A phenylalanine on one of the target's strands lies at the heart of this site, touched by two loops of the starting nanobody and neighboured by a helix bearing threonine and serine side chains. The target is a DUF2188 domain-containing protein from Pseudomonadota. Every structure and outcome described here comes from computation, not from measurement.

Target sequence: MARAQYFVVHHQGQWKISFDGKHYGPYDTQKAAIKVAVETAHTSGKNGHDAQVLVQGTDSKFRTEWTYGNDPYPPKG

Starting nanobody: QVQLQESGGGLVQPGGSLRLSCAASGSYFFLYAFGWYRQAPGKQREQVATITINGNTNYADSVKGRFTISRDNAKNTVYLQMNSLKPEDTAVYYCNARFVLNTNPGDGSWGQGTQVTVSS

Predicted starting complex, target first:
Amino acid sequence: MARAQYFVVHHQGQWKISFDGKHYGPYDTQKAAIKVAVETAHTSGKNGHDAQVLVQGTDSKFRTEWTYGNDPYPPKG
Amino acid sequence: QVQLQESGGGLVQPGGSLRLSCAASGSYFFLYAFGWYRQAPGKQREQVATITINGNTNYADSVKGRFTISRDNAKNTVYLQMNSLKPEDTAVYYCNARFVLNTNPGDGSWGQGTQVTVSS
Repeated sequence: MARAQYFVVHHQGQWKISFDGKHYGPYDTQKAAIKVAVETAHTSGKNGHDAQVLVQGTDSKFRTEWTYGNDPYPPKG
Repeated sequence: QVQLQESGGGLVQPGGSLRLSCAASGSYFFLYAFGWYRQAPGKQREQVATITINGNTNYADSVKGRFTISRDNAKNTVYLQMNSLKPEDTAVYYCNARFVLNTNPGDGSWGQGTQVTVSS
């Protein structure tokens, strides 16, 4: 089963979701991008993918925000 | 990106039925919403039916109760079952796919269309 990773990034001055080598957006806030990424990752998980959302911090490093099967849907605040 | 190919069109008598198919190639079919649209000569293309990634459907008033959109994620195919066909259903029918993360309404993928003709 292929891994489906949704990266919430700050790209070209805007919040975007990076998936499969493409950027989608823009989103007004990081929180708005995370919400959409989690919804999409949840759908990927329901369709048999190892799905997760990773968020870019101020240090440009990515940290896991949500993982299908490990975190509740919808997310708790 | 996905590529779409419609099939199943043809000539049918009023009151008849047709089943249109839209075969999608490419990755992540389950992350696309799909729609059927139609365009009659001299008219604007109009939405007929849509189906979301969660299977929720919406229909134009003119086809409610007669047409059913469905999707089969295992076969990467979207269908339009058209029953009780009328002459006013005559049009080229197009399949449209929109990736769930694509926020631009005009950026979906379109098939080449399949002709449906309802005539005695």

Numbering runs sequentially along each chain and follows no antibody scheme. Mutations are always in the binder, and the residues they touch belong to the target. Each mutant is made from, and compared with, the best design so far, called the reference. Its mutations carry forward only if it becomes the new reference.

The first mutant has asparagine in place of Tyr28 and isoleucine in place of Leu101. Tyr28, in CDR1, rests against target Phe19 and Asp20, while Leu101, in CDR3, sits among Tyr6, Ile17, Tyr24 and Thr40. This mutant is predicted to be a far weaker binder than the reference. Ile101 stays engaged and its neighbours gain contacts, but Asn28 has no lasting partner. Losing the aromatic ring is a plausible cause, though the two mutations are not separated.

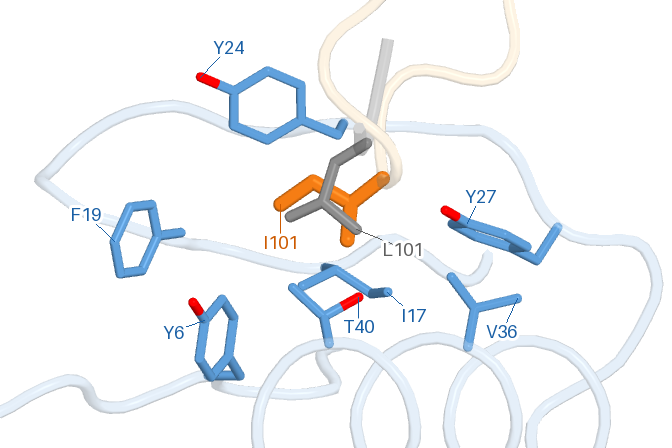
Isoleucine (orange) in place of Leu101 (gray), with target residues in blue, including Ile17, Phe19, Tyr24 and Thr40. Each close-up shows one of several predicted models, with close polar atoms joined by dashes; the discussion ignores those that don't recur across predictions.

Next come tyrosine in place of Leu31 and valine in place of Ile53. Leu31, in CDR1, bridges target Phe19 and the helix residues Thr40 and Thr43, and Ile53, in CDR2, also meets Thr43. The thing to know about this pair is that it greatly weakens the predicted interaction. No reliable bound arrangement emerges. Tyrosine may be too large for the space between strand and helix.

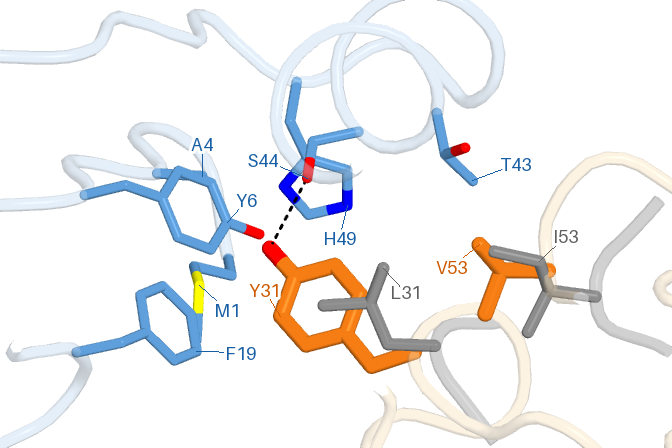
Tyrosine in place of Leu31 and valine in place of Ile53, with target Tyr6, Phe19 and Thr43.

Now consider histidine in place of Tyr28 and lysine in place of Phe30. Tyr28 covers target Phe19 and Asp20, and Phe30, also in CDR1, lies against Ser44, Asn47 and His49. As a result of these mutations, predicted affinity is lost. His28 keeps Phe19 and hydrogen-bonds to Asp20, but Lys30 reaches only Asn47. A flexible, charged chain probably covers the end of the helix less well than a flat ring.

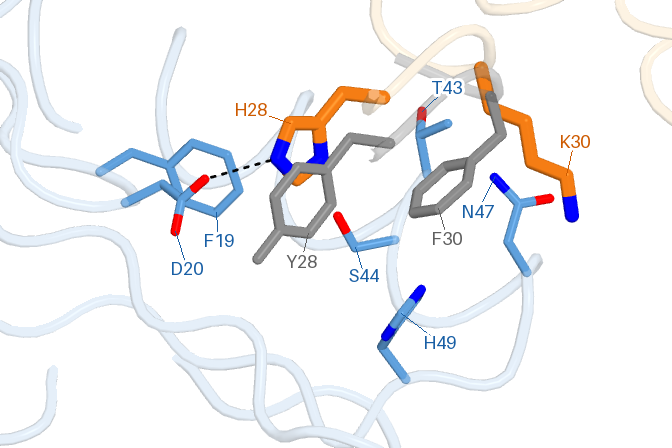
Lysine in place of Phe30 and histidine in place of Tyr28, with target Phe19, Asp20, Ser44, Asn47 and His49.

Histidine in place of Tyr28 returns, now with tyrosine in place of Leu101, changing the ring on target Phe19 and the leucine beside Ile17 and Tyr24. The mutant is modelled as a much weaker binder than the reference. It cannot be placed on the target with confidence, perhaps because the leucine's pocket does not accept a long, rigid ring.

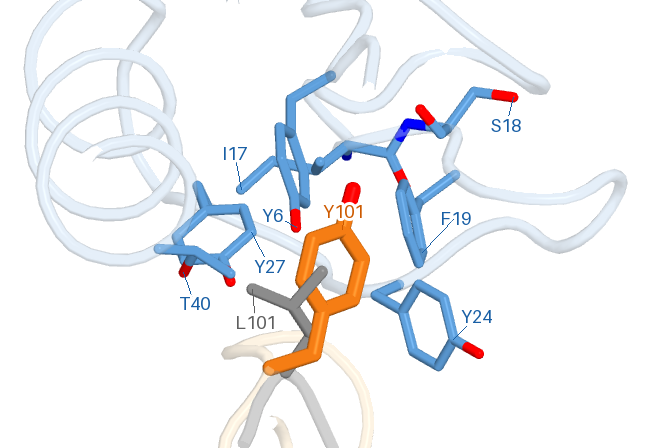
Tyrosine in place of Leu101, overlaid on the reference pose, with target Tyr6, Ile17, Tyr24 and Thr40.

Another mutant puts tyrosine in place of Phe30 and asparagine in place of Gly55. Phe30 touches target Ser44, Asn47 and His49, whereas Gly55, in CDR2, has no regular contact. These mutations strengthen the predicted interaction, and the mutant becomes the reference. Tyr30 keeps the old partners, adds Thr43 and hydrogen-bonds to Ser44, while binder Tyr28 gains a hydrogen bond to Asp20. The added hydroxyl seems suited to this polar patch. Asn55 stays clear of the target, though it could help indirectly.

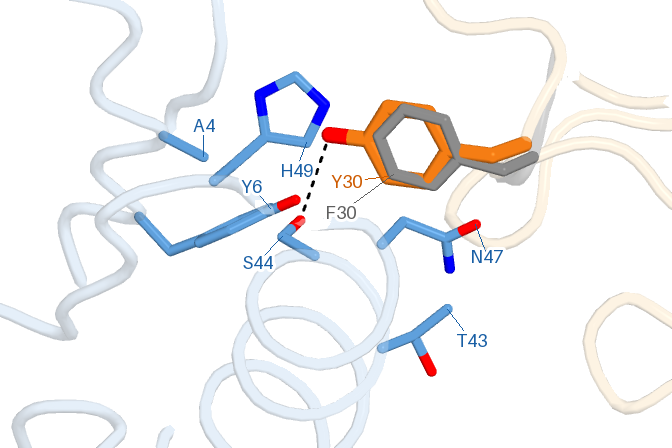
Tyrosine in place of Phe30, with target Thr43, Ser44, Asn47 and His49.

CDR3 then takes isoleucine in place of Leu101 and arginine in place of Thr103. Leu101 occupies its pocket between target Tyr6, Ile17, Tyr24 and Thr40, and Thr103 has no settled partner. As a result, computed affinity falls. Arg103 reaches Gly25 and Tyr27, and Ile101 gains Phe19 and a backbone hydrogen bond to Tyr27 but leaves Tyr6. The branching of isoleucine may fit less well, although the contacts do not clearly explain the loss.

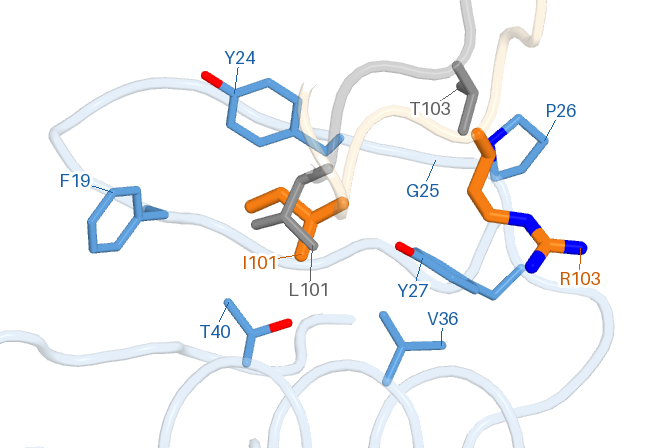
Isoleucine in place of Leu101 and arginine in place of Thr103, with target Phe19, Tyr24, Gly25 and Tyr27.

Phenylalanine in place of both Tyr28 and Tyr30 removes the hydroxyls from residues that hydrogen-bond to target Asp20 and Ser44, respectively. This mutant is expected to be a weaker binder than the reference. Both rings stay on the target, but both hydrogen bonds vanish and position 30 lets go of Thr43. Since binder Asn55 is still present, this suggests that at least one hydroxyl matters in its own right.

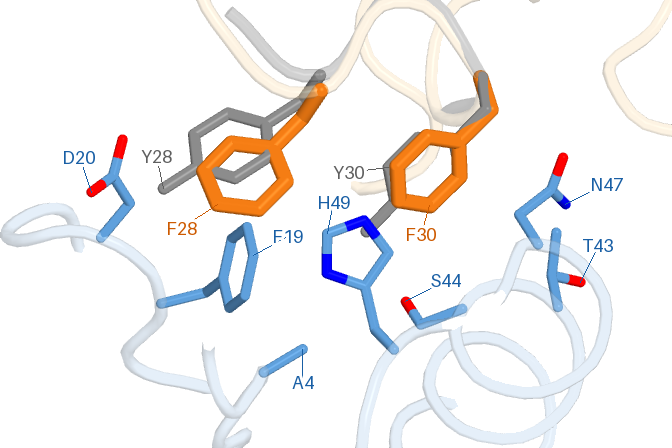
Phenylalanine in place of Tyr28 and Tyr30, with target Phe19, Asp20, Ser44 and His49.

Take histidine in place of Leu31, which touches target Phe19 and Thr43, together with tyrosine in place of Leu101, in the pocket by Ile17. What matters about this pair is that it sharply weakens the modelled interaction. No convincing complex forms. Both mutations put polar rings where compact hydrocarbon side chains sat, which probably disrupts the centre of the interface.

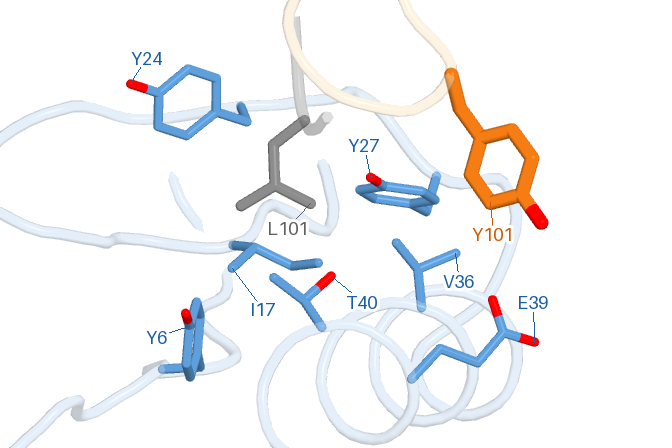
Tyrosine in place of Leu101, overlaid on the reference pose, with target Ile17, Tyr24, Val36 and Thr40.

Histidine in place of Leu31 is next paired with glutamine in place of Tyr30. Between them, the old residues span target Phe19, Thr43, Ser44, Asn47 and His49. As a result of these mutations, much of the predicted affinity is lost. The binder's position is again uncertain, even with its Leu101 intact, so CDR1 appears to be an anchor too.

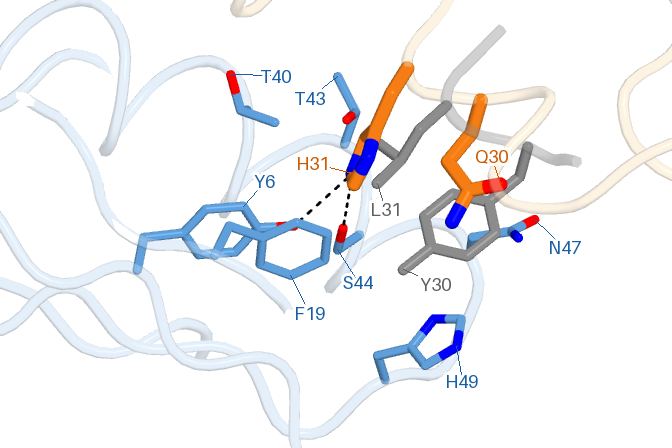
Histidine in place of Leu31 and glutamine in place of Tyr30, with target Phe19, Thr43, Ser44 and His49.

The following mutant has serine in place of Asn54, in CDR2, and alanine in place of Val100, in CDR3. Asn54 only grazes target Thr43 and Lys46, and Val100 brushes Thr40. The mutant is predicted to be a stronger binder than the reference, and replaces it. Ser54 hydrogen-bonds to Glu39, while Ala100 remains marginal. Binder Ile53 gains Glu39, Leu31 regains Thr40, and Tyr30 moves its hydrogen bond from Ser44 to His49. A short hydroxyl side chain suits a carboxylate, and the smaller residues may together let the loops settle closer.

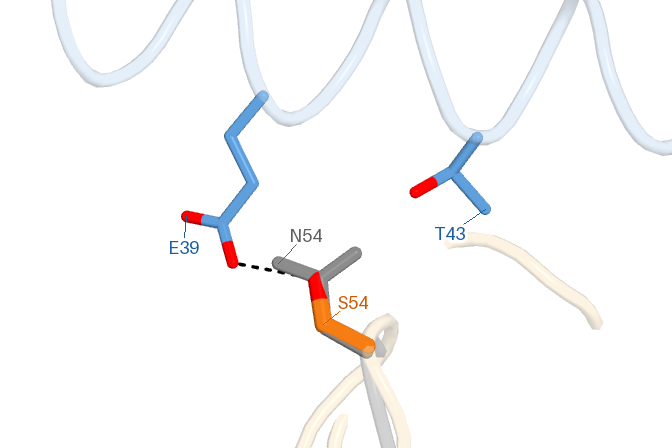
Serine in place of Asn54, with the old binder overlaid on the new pose, beside target Glu39 and Thr43.

Next are histidine in place of Tyr28 and glutamine in place of Thr103. Tyr28 holds target Phe19 and Asp20, and in this reference Thr103 lies against Gly25 and Tyr27, hydrogen-bonding to the Gly25 backbone. The pair weakens the predicted interaction. His28 keeps Phe19 and the bond to Asp20 but packs less against the aspartate, and Gln103 retains only Tyr27. Glutamine is probably too long to reproduce threonine's bond.

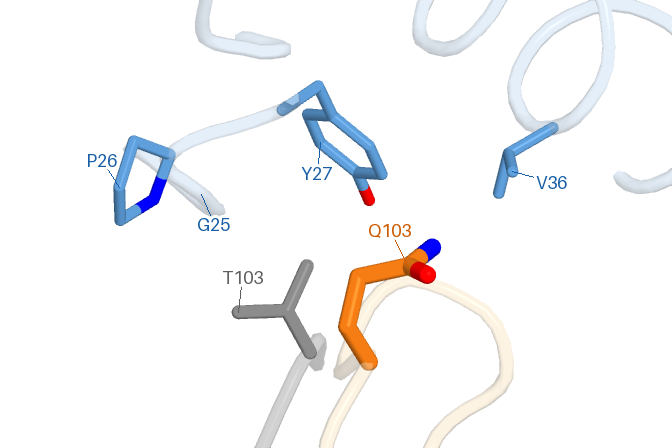
Glutamine in place of Thr103, with target Gly25, Pro26, Tyr27 and Val36.

Consider alanine in place of Tyr28 with tyrosine in place of Leu101. Both old residues now touch target Phe19, and the backbone of Leu101 also hydrogen-bonds to Tyr27. As a result of the mutations, computed affinity drops steeply, and no dependable binding geometry is found. Tyrosine at 101 has now given this outcome with three different companions, which points to crowding in the pocket without isolating it.

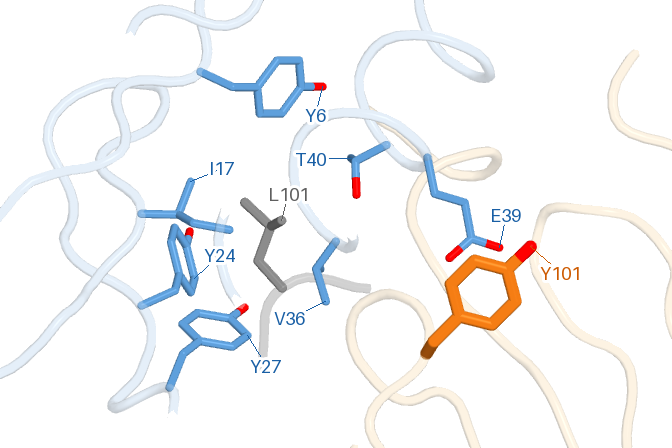
Tyrosine in place of Leu101, overlaid on the reference pose, with target Tyr6, Ile17, Tyr24 and Tyr27.

Isoleucine in place of Leu31 and glutamine in place of Leu101 alter the two leucines that share target Phe19 and Thr40. This mutant is modelled as a far weaker binder than the reference. Gln101 leaves the pocket to hydrogen-bond with Glu39, Ile31 loses Thr43, and binder Phe99 shifts from Phe19 toward Ile17 and Thr40. The new polar bond apparently cannot repay the lost hydrophobic packing.

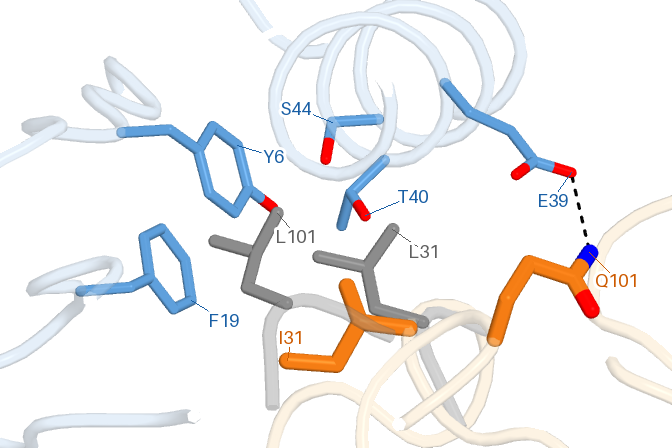
Glutamine in place of Leu101 and isoleucine in place of Leu31, with the old binder overlaid on the new pose, near target Phe19, Glu39 and Thr40.

Now take tryptophan in place of Tyr28, over target Phe19 and Asp20, and phenylalanine in place of Leu101, beside Ile17 and Tyr24. The thing to know here is that the predicted interaction is greatly weakened. The complex is too uncertain to read contacts from. Both replacements are hydrophobic but larger, so shape seems to count as well as hydrophobicity.

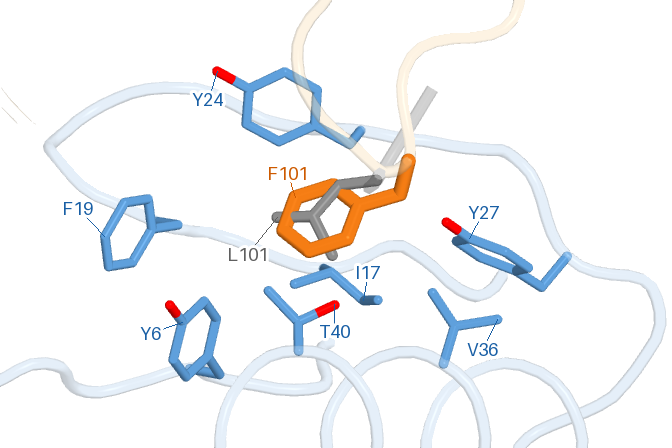
Phenylalanine in place of Leu101, with target Tyr6, Ile17, Phe19 and Tyr24.

Another mutant carries asparagine in place of Ala33 and threonine in place of Asn102. Ala33, in CDR1, makes no sustained contact, and Asn102, in CDR3, skims target Tyr24. As a result of these mutations, predicted affinity is gained, and both pass into the reference. Asn33 stays off the target and Thr102 only brushes Tyr24 and Tyr27, so their own contacts do not explain the gain. They may favor a useful loop shape, since binder Thr103 now also hydrogen-bonds to the backbone of target Pro26.

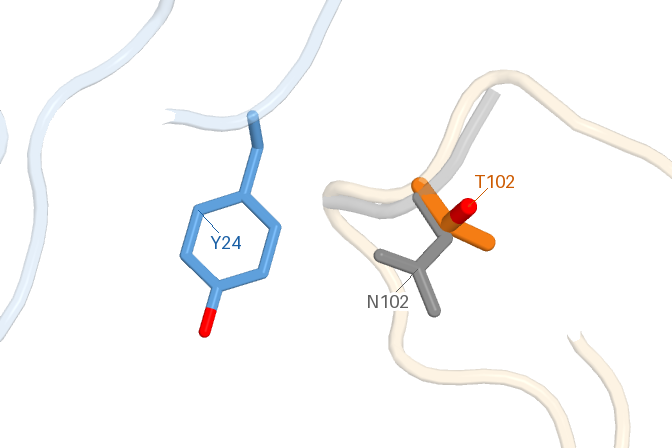
Threonine in place of Asn102, beside target Tyr24.

Serine in place of Leu31 comes with tryptophan in place of Thr103. Leu31 touches target Phe19, Thr40 and Thr43, while Thr103 bonds to the backbone of Gly25 and Pro26. The mutant is expected to be a much weaker binder than the reference. Both new residues make only glancing contact, and binder Tyr28 loses its bond to Asp20. Serine is probably too small to bridge strand and helix, and tryptophan too bulky to approach the loop backbone.

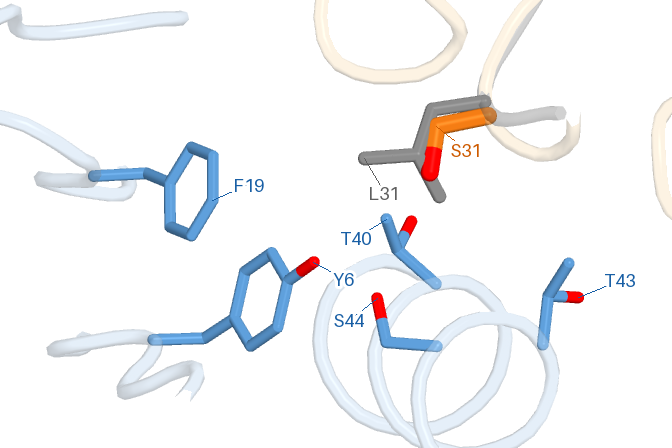
Serine in place of Leu31, with target Tyr6, Phe19, Thr40 and Thr43.

Tryptophan in place of Thr103 is then combined with tyrosine in place of Thr52. Thr103 grips the target loop around Gly25, and Thr52, in CDR2, lightly touches Glu39. This combination severely weakens the computed interaction. Trp103 merely grazes Pro26, Tyr52 finds no stable partner, and binder Ser54 loses its bond to Glu39. The large rings likely disturb close polar contacts in both loops.

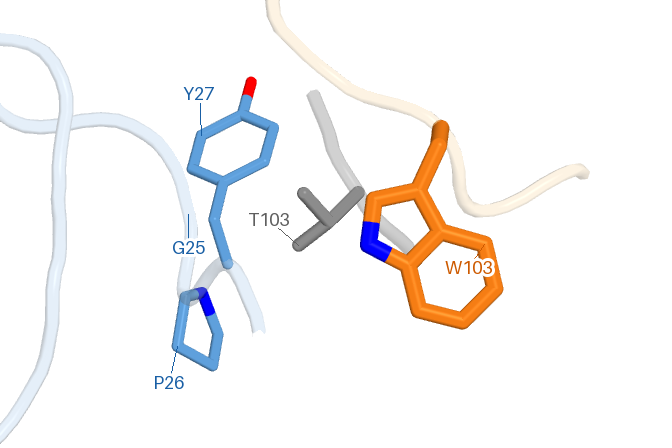
Tryptophan in place of Thr103, with target Gly25, Pro26 and Tyr27.

Phenylalanine in place of Leu101 and glutamine in place of Thr103 change the residues facing the target's Ile17 pocket and Gly25 loop. As a result, a great deal of predicted affinity is lost. Phe101 keeps Phe19, Tyr24 and Thr40 but misses Tyr6 and Ile17, as though the ring cannot enter fully. Gln103 touches the loop without bonding to its backbone.

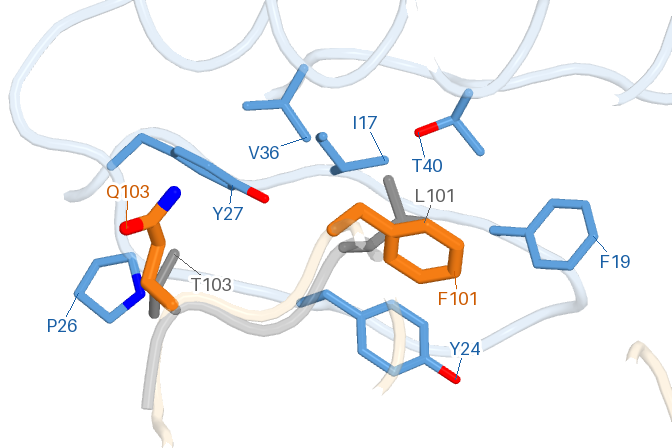
Phenylalanine in place of Leu101 and glutamine in place of Thr103, with target Ile17, Phe19, Tyr24 and Tyr27.

Valine in place of both Ser54 and Thr103 changes residues that hydrogen-bond to target Glu39 and to the backbone of Gly25 and Pro26. This mutant is predicted to be a weaker binder than the reference. Val54 still touches Glu39, and Val103 still touches Gly25 and Tyr27, but the hydrogen bonds are gone. Valine closely matches threonine in shape, so the missing hydroxyls are the likely cause, though each position's share is unknown.

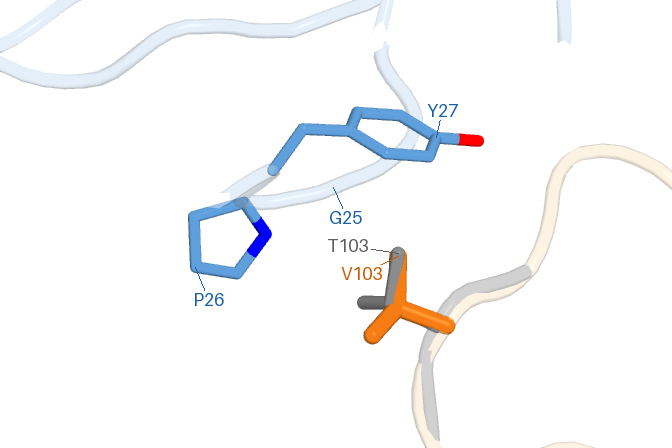
Valine in place of Thr103, with target Gly25, Pro26 and Tyr27.

The best design overall has tyrosine in place of Phe30, asparagine in place of Ala33, serine in place of Asn54, asparagine in place of Gly55, alanine in place of Val100 and threonine in place of Asn102. It is predicted to bind far better than the starting nanobody, with a confidently modelled interface.

Final nanobody: QVQLQESGGGLVQPGGSLRLSCAASGSYFYLYNFGWYRQAPGKQREQVATITISNNTNYADSVKGRFTISRDNAKNTVYLQMNSLKPEDTAVYYCNARFALTTNPGDGSWGQGTQVTVSS

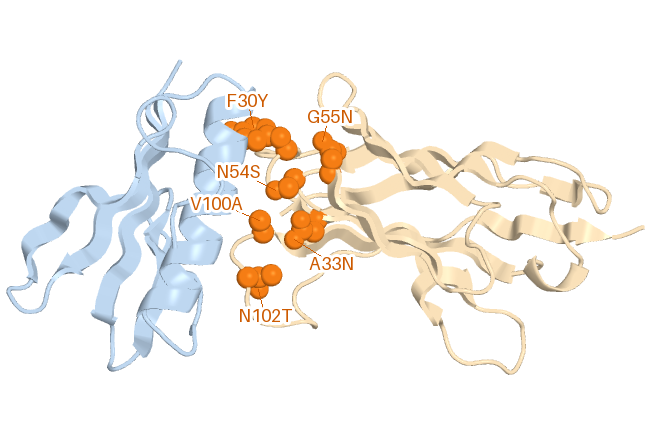
The whole final complex, with the target in pale blue, the binder in pale orange and side chains that differ from the start as orange spheres.

Against this target, the predictions favor a closely fitted hydrophobic centre. Binder Leu101 fills the pocket formed by target Tyr6, Ile17, Phe19, Tyr24 and Thr40, binder Leu31 links Phe19 to the helix, and binder Phe99 covers Phe19 and Tyr24. Every mutant that replaces either leucine fares worse, though each also carries a second mutation.

Around that centre, the predictions favor hydroxyl groups on side chains of suitable size: tyrosine at binder position 28 for target Phe19 and Asp20, tyrosine at 30 for Ser44, Asn47 and His49, serine at 54 for Glu39, and threonine at 103 for the backbone of Gly25 and Pro26. They disfavor rings or polar residues at 31 and 101, long or bulky side chains at 103, and mutations that keep the packing at the rim while giving up its hydrogen bonds.